Student: The face we want to cover is awkward. Much of it is oily and aromatic, which calls for close-fitting nonpolar side chains, but a lysine and an arginine sit at its edges and want negative or polar partners. The target is a DUF551 domain-containing protein from Pseudomonadota, and the binder is an 83-residue minibinder.
Target sequence: MITTWRKEITYALKENGETWDDVIACTLSPKQWDIEFDDGYGTSCGKAFTAWTKYHVYFPAVYDGSEWVESVPRNPCDVAKEHVGGQ
Starting binder: NDAEILLSLAQKMASASSSPEKEKVIEEFKKSFGIKTLDDATDFFINFLKDNAGEFESLSDKAQSDIANFPTEIALYFAAKAQ

Folding the sequences together gives this model.
């Protein structure tokens, strides 16, 4: 399907409870966010980017011929499990 | 020159074909700019983009992609290390 990085990043932000107001920086300009590309079957078509919020790093991901936006936390310890054990 | 060092590292990362090669580039990045955490790297890239916007936009499409992918590779490295 045809999409843009603006649409894909908007969805990824929403999944993390963030908005565009939370975005601090991006390697793409706003004009580049609106360039259309096919996110479907085939090789990666979207222009490479990294975007940052206070809490996450957002980037293109590819799986099974599809392309979208994924993220990792800027502080990975936020996902650390409580460890009860040892002595 | 910080911009020249960063482009060289990003190009090395783009050419790396194995996990050991990628890790070597990341260690060189950490040493070159005093990076210890993902927040250090994030601050570096935010400042780099702010200070070098015009120069970045004048680069070739490949150079722009190499630089754009580099912080993603670094973020994935730090996330993997936390696990």
């Amino acid at each position: 399907m045809i999409t843009t990085w603006r649409k894909e990043i908007t969805y990824a932000l929403k999944e993390n409870g963030e908005t565009w107001d939370d975005v601090i920086a991006c390697t793409l300009s706003p004009k580049q966010w609106d360039i259309e590309f096919d996110d479907g079957y085939g090789t990666s078509c979207g222009k490479a980017f990294t975007a940052w919020t206070k809490y996450h790093v957002y980037f293109p991901a590819v799986y099974d011929g599809s392309e979208w936006v994924e993220s990792v936390p800027r502080n990975p310890c936020d996902v650390a499990k409580e460890h009860v054990g040892g002595q | 020159n910080d911009a020249e060092i960063l482009l060289s590292l990003a190009q090395k990362m783009a050419s790396a074909s194995s996990s050991p090669e990628k890790e070597k580039v990341i260690e060189e990045f950490k040493k070159s700019f005093g990076i210890k955490t993902l927040d250090d790297a994030t601050d570096f890239f935010i400042n780099f983009l702010k200070d070098n916007a015009g120069e970045f936009e004048s680069l070739s499409d490949k150079a722009q992609s190499d630089i754009a992918n580099f912080p993603t590779e670094i973020a994935l490295y730090f996330a993997a290390k936390a696990q």

Tutor: Two binder helices, the third and fourth, do the work. Leu49 and Ala68 meet the target's Thr27, Phe45 and Pro71 meet its Trp52, and Asp39 pairs with its Arg74. Keep one caution in mind: the structures are models, and each verdict on binding rests on a computed score of the interface, not a measurement. Whether any of these designs really binds is unknown.

Student: The first mutant has two swaps on helix 4, Ala68 to Thr and Ala75 to Leu. Should it go into the affinity-maturation round?

Tutor: No; it is predicted to undermine binding badly. Ala68 sits against the target's Thr27 and Ala48, with its backbone hydrogen-bonded to Thr50, while Ala75 touches Val57. With both swaps, neither residue is placed reliably in the model. Both new side chains are larger, so crowding is a fair inference, but the pair can't be separated. The starting design stays the working design.

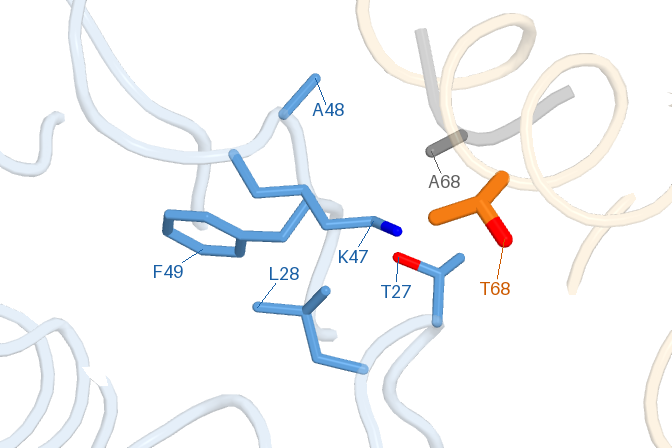
Ala68 to Thr, with the old side chain gray, the new one orange, and target residues Thr27, Leu28, Lys47, Ala48 and Phe49 blue. The close-ups each come from a single predicted structure, whose polar contacts are dashed; the discussion ignores those that don't recur across predictions.

Student: What happens to binding if we go with Leu49 to Gln on helix 3 plus Asn69 to Leu on helix 4?

Tutor: It gets weaker, by prediction. Leu49 rests on the target's Thr27 and Trp52. Gln49 keeps Thr27 and gains a hydrogen bond to the backbone of Cys26, but loses Trp52. Leu69 adds contacts with Ala48 and Pro60, yet the total still falls. Perhaps a polar side chain is a poor trade beside an aromatic ring. We carry nothing forward.

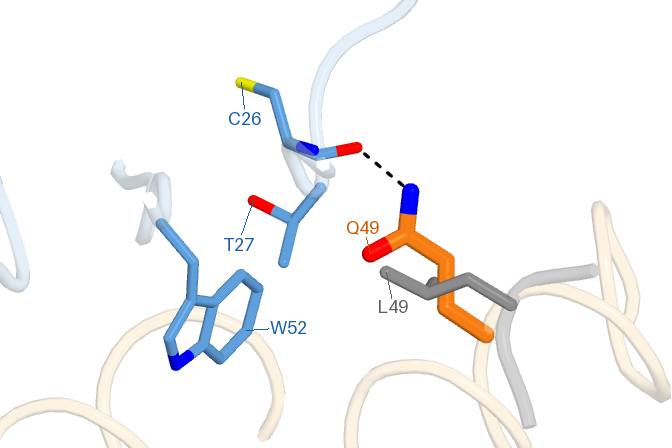
Leu49 to Gln, with target residues Cys26, Thr27 and Trp52.

Student: Next, two helix 4 swaps: Asp66 to Asn and Ala79 to Tyr. Does this mutant bring about stronger binding than the working design?

Tutor: Yes, stronger binding is predicted, so both swaps are kept. Residue 66 has no steady target contact before or after. Ala79 touches only the target's Val72, whereas Tyr79 also reaches Pro73. The larger aromatic surface probably helps, though the two swaps were not tested apart.

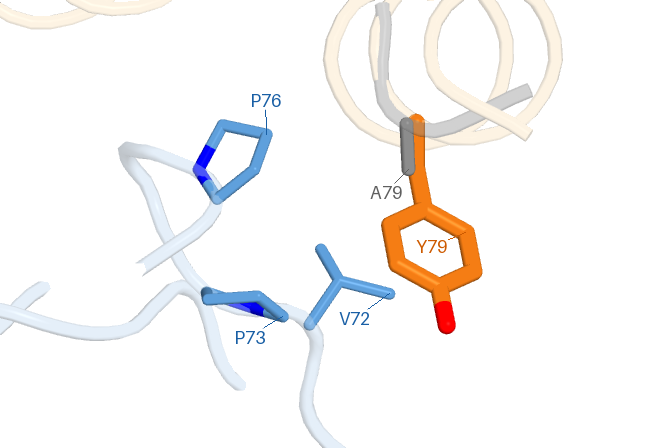
Ala79 to Tyr, with target residues Val72, Pro73 and Pro76.

Student: Now Leu49 to Tyr, together with the new Tyr79 to Glu. Help or hurt?

Tutor: Hurts, and by a wide margin in the predictions. Tyr49 still touches the target's Thr27 and Trp52, so the contact list doesn't show what is wrong there. Glu79 keeps Val72 but loses Pro73, and a charged group is an unlikely match for that nonpolar patch. The blame can't be divided, and the working design stands.

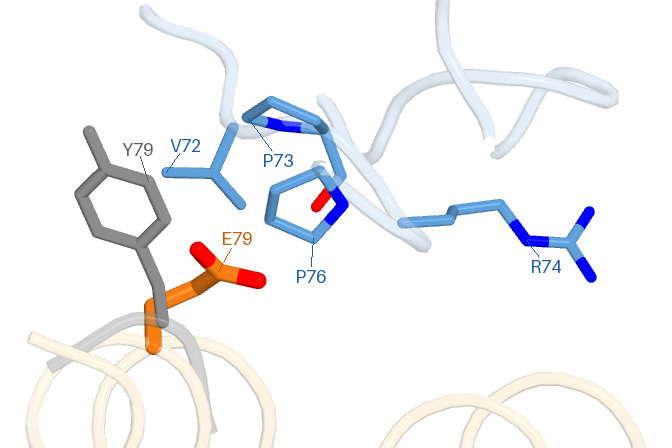
Tyr79 to Glu, with target residues Val72, Pro73, Arg74 and Pro76.

Student: Does a mutant with Pro71 to Ala and Ala82 to Ser, both on helix 4, confer improved recognition of the target?

Tutor: Yes, the predicted recognition improves, and both swaps join the working design. Oddly, the swapped residues keep their contacts: Ala71 with the target's Thr50 and Trp52, Ser82 with Pro76. The gains lie elsewhere, as Ile46 reaches Trp52, Phe56 reaches Thr27 and Asp61 pairs with Lys47. Alanine suits a helix better than proline does, so a better-settled helix is a possible reason.

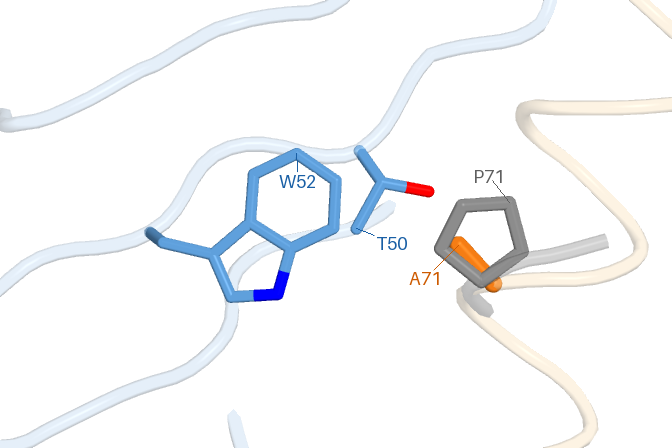
Pro71 to Ala, with target residues Thr50 and Trp52.

Student: Give me a call on two helix 3 swaps, Asp39 to Lys and Phe56 to Met: keep, cut, or indifferent?

Tutor: Cut; binding is predicted to worsen. Asp39 forms a salt bridge with the target's Arg74, and Lys39 has no steady contact, as expected when like charges meet. Met56 also loses most of Phe56's contact with Thr27. Either change could matter, so the working design keeps Asp39 and Phe56.

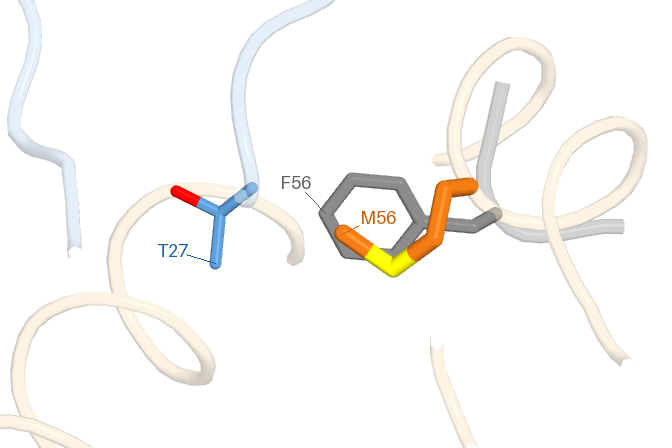
Phe56 to Met, with target residue Thr27.

Student: Should Phe56 to Leu with Tyr79 to Ile go into the affinity-maturation round?

Tutor: No; the pair is predicted to weaken binding. Leu56 loses its steady hold on the target's Thr27. In the working design Tyr79 now covers Val72, Pro73 and Pro76, but Ile79 touches only Val72. Being nonpolar may not be enough at 79, where the smaller side chain covers less. Both swaps are dropped.

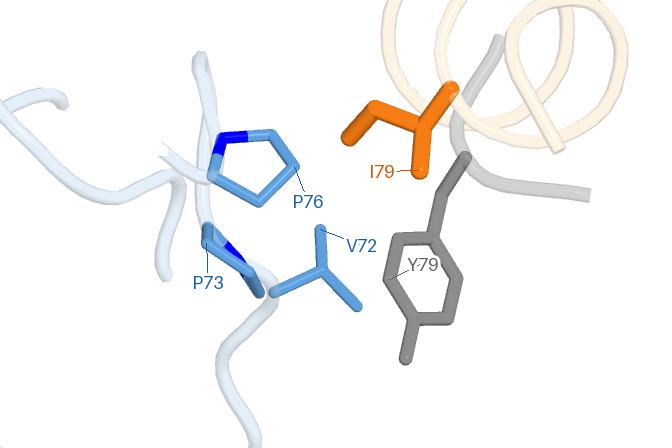
Tyr79 to Ile, with target residues Val72, Pro73 and Pro76.

Student: Back to helix 4 with a single swap, Ala68 to Ser. What happens to binding?

Tutor: Nothing really; it is predicted to stay roughly unchanged. Ser68 keeps Ala68's contacts with the target's Thr27, Ala48 and Phe49 and the backbone hydrogen bond to Thr50, then adds a hydrogen bond to Thr27. Serine is only slightly larger than alanine, so it plausibly fits, but the extra bond buys nothing visible. Ala68 stays.

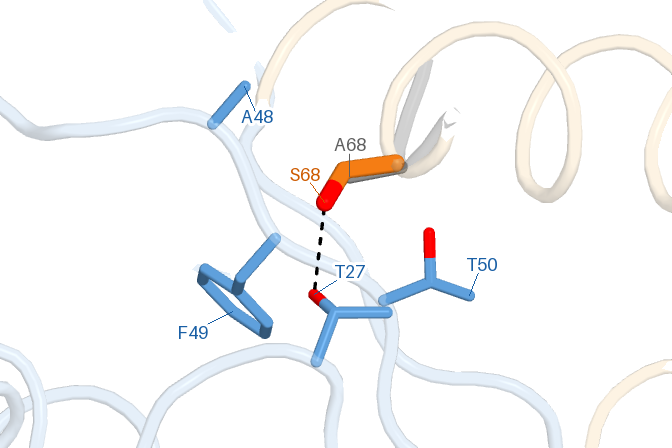
Ala68 to Ser, with target residues Thr27, Ala48, Phe49 and Thr50.

Student: Does Phe56 to Ser with Ala71 to Tyr bring about stronger binding than the working design?

Tutor: No, binding is predicted to weaken greatly. Ser56 has no steady contact with the target's Thr27. Tyr71 still touches Thr50 and Trp52, just as Ala71 does, so the contacts don't show whether its bulk is a problem. The working design is unchanged.

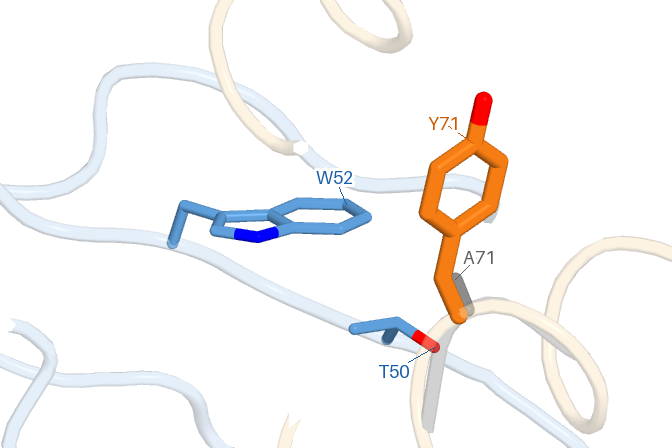
Ala71 to Tyr, with target residues Thr50 and Trp52.

Student: Phe45 to Leu on helix 3, with Ala68 to Gly on helix 4. Help or hurt?

Tutor: Hurts, according to the predictions. Leu45 still meets the target's Trp52, though without an aromatic ring. Gly68 keeps the backbone hydrogen bond to Thr50 but, having no side chain, loses Thr27, Ala48 and Phe49. New hydrogen bonds from Thr72 to Phe49 and Thr50 don't make up the difference. Neither swap is kept.

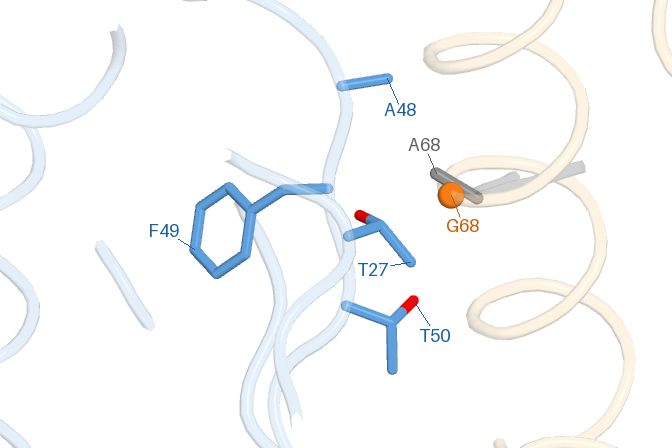
Ala68 to Gly, with target residues Thr27, Ala48, Phe49 and Thr50.

Student: Does Leu49 to Phe with Ala68 to Leu confer improved recognition?

Tutor: No, recognition is predicted to worsen sharply. Leu49 and Ala68 both lie against the target's Thr27, and after the swaps neither position is modelled reliably. Two larger side chains near one spot suggest crowding, but which one does the harm is unresolved. Leu49 and Ala68 remain.

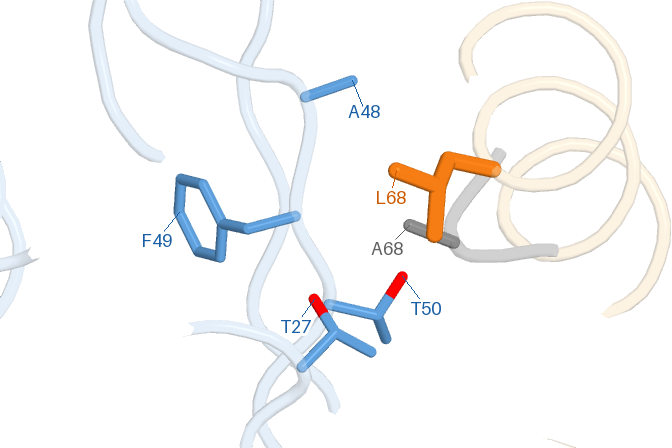
Ala68 to Leu, with target residues Thr27, Ala48, Phe49 and Thr50.

Student: Give me a call on Thr72 to Ile with Ala75 to Ser, both on helix 4.

Tutor: Cut; binding is predicted to worsen. Thr72 hydrogen-bonds to the target's Thr50 and touches Phe59. Ile72 keeps Phe59 but cannot make that bond with its side chain. Ser75 has little left of Ala75's contact with Val57. The lost hydrogen bond is a reasonable suspect, not a proven one, and the working design stays put.

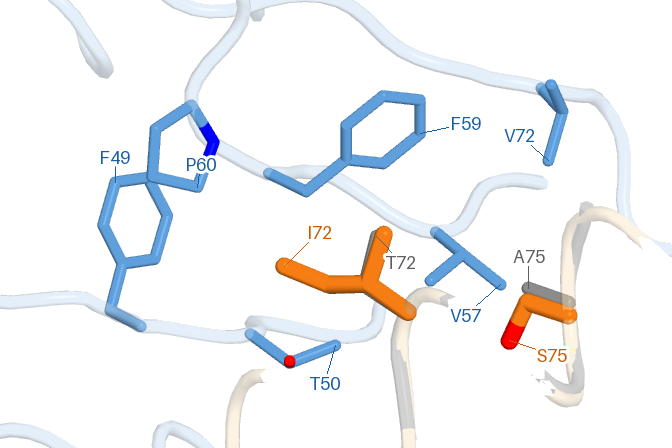
Thr72 to Ile and Ala75 to Ser, with target residues Phe49, Thr50, Val57, Phe59, Pro60 and Val72.

Student: Should the single swap Thr42 to Asp, on helix 3, go into the affinity-maturation round?

Tutor: Optional; predicted binding seems unaffected. Asp42 keeps Thr42's contacts with the target's Trp52 and Arg74, and adds a hydrogen bond to Trp52 and a salt bridge to Arg74. That looks like a gain on paper, and the contacts don't explain why it isn't one. Thr42 stays.

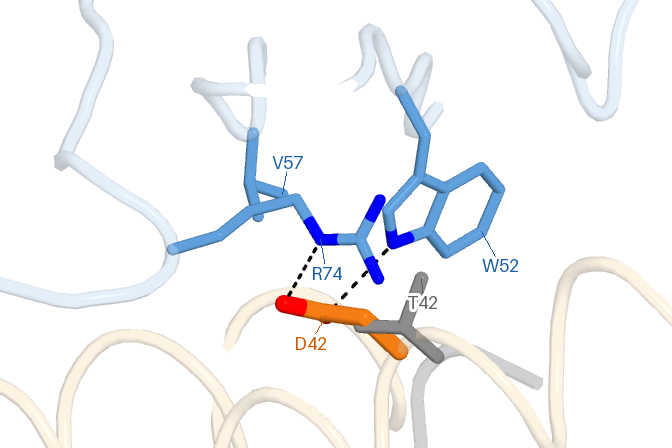
Thr42 to Asp, with target residues Trp52, Val57 and Arg74.

Student: What happens if we go with Gln64 to Thr, at the start of the helix 4 contacts?

Tutor: Roughly nothing, by prediction. Gln64 hydrogen-bonds to the target's Lys47, and so does Thr64, with Asp61 and Ser65 adding hydrogen bonds to the same lysine. Both side chains are polar, which may be all this spot asks. Gln64 is retained.

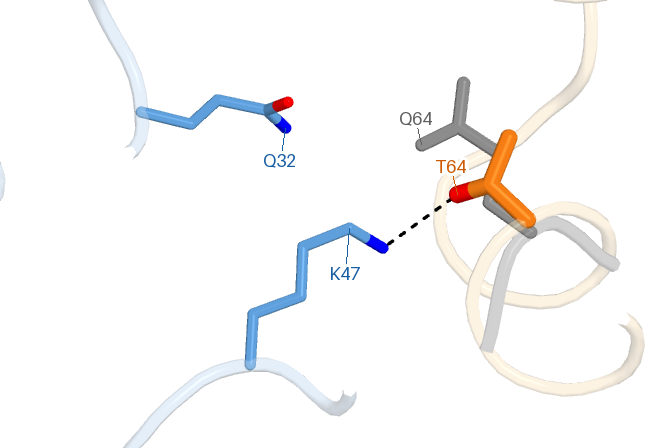
Gln64 to Thr, with target residues Gln32 and Lys47.

Student: Does Asp61 to Ser with Tyr79 to Thr, both on helix 4, bring about stronger binding?

Tutor: No, weaker binding is predicted. Ser61 can hydrogen-bond to the target's Lys47, but it has no charge to replace Asp61's salt bridge. Thr79 keeps Val72 and loses Pro73 and Pro76, probably because it is so much smaller than Tyr79. Both losses are plausible causes, and neither swap is carried forward.

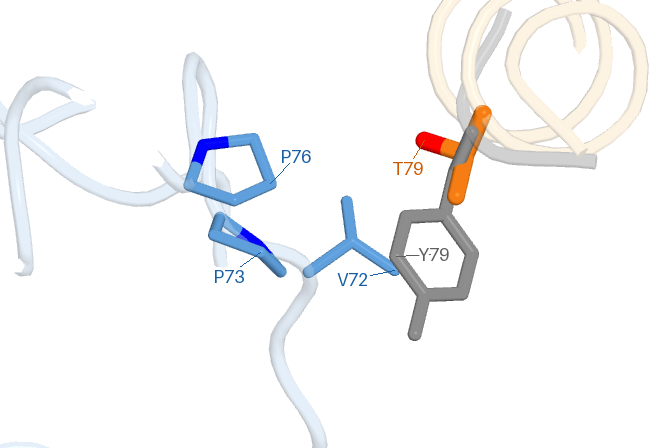
Tyr79 to Thr, with target residues Val72, Pro73 and Pro76.

Student: Position 42 again, alone: Thr42 to Ser. Help or hurt?

Tutor: Helps, in the predictions, and Ser42 enters the working design. It gives up Thr42's contact with the target's Trp52 and keeps Arg74. Meanwhile, Asp39 gains a backbone hydrogen bond to Arg74 and a contact with Asn75. Perhaps the smaller side chain lets the helix sit closer there.

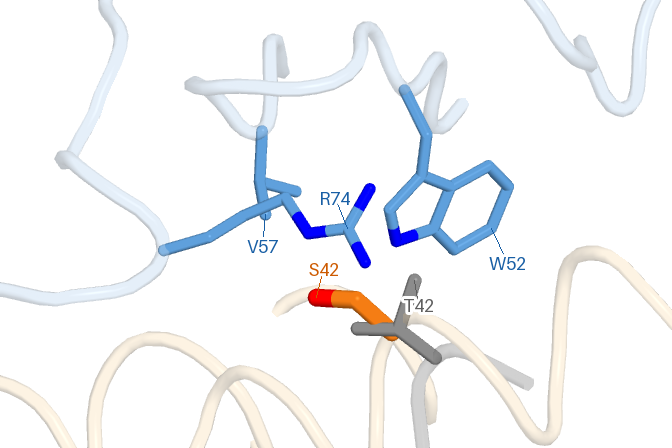
Thr42 to Ser, with target residues Trp52, Val57 and Arg74.

Student: Does Leu38 to Gln with Ile46 to Leu, both on helix 3, confer improved recognition?

Tutor: No, recognition is predicted to worsen. Gln38 keeps the target's Arg74 but loses Pro76, perhaps because it is more polar. Leu46 holds the same three residues as Ile46: Ile24, Ala25 and Trp52. Asp39 also loses its newer contacts, and Leu49 loses Thr27. The swaps can't be told apart, and both are left out.

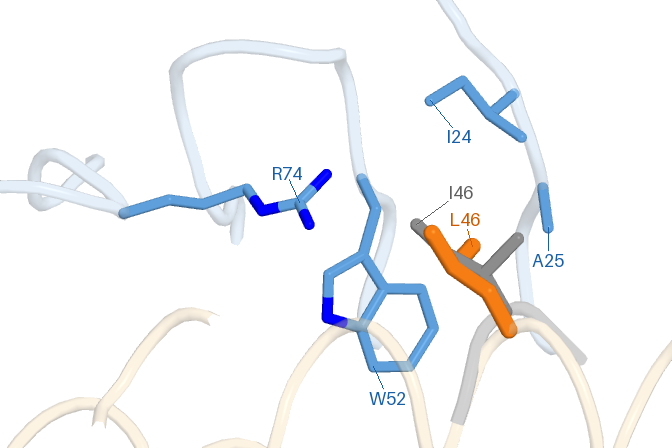
Ile46 to Leu, with target residues Ile24, Ala25, Trp52 and Arg74.

Student: So where does the working design end up?

Tutor: The best is the mutant that brought in Ser42, which also carries Asn66, Ala71, Tyr79 and Ser82. It is predicted to bind far better than the start.
Final binder: NDAEILLSLAQKMASASSSPEKEKVIEEFKKSFGIKTLDDASDFFINFLKDNAGEFESLSDKAQSNIANFATEIALYFYAKSQ

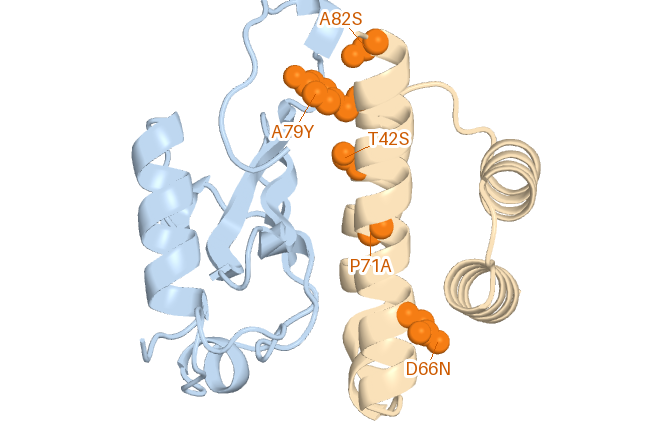
The whole final complex, with the target pale blue, the binder pale orange, and the side chains that differ from the start as orange spheres.

Student: What does this target want from a binder, then?

Tutor: The predictions favor a nonpolar core with polar, well-chosen edges. Against the target's Thr27 and Trp52, keep leucine at 49; Gln, Tyr and Phe all came out worse there, though always alongside another swap. Keep Phe45 and Phe56 as aromatics, with the same doubt. At 68, stay small: Ala and Ser score alike, while Gly, Thr and Leu appear only in losing pairs. Alanine at 71 also looks better than proline or tyrosine. At 79, a broad aromatic such as tyrosine suits Val72, Pro73 and Pro76, and Glu, Ile and Thr all fared worse in pairs.

At the edges, put acids at 39 and 61 to face Arg74 and Lys47, and a polar residue at 64. Thr72 is worth keeping for its hydrogen bond to Thr50. Position 42 favors serine, and it shows that an added salt bridge doesn't guarantee a gain. Avoid positive charge facing Arg74, and avoid bulk where the helix already sits close.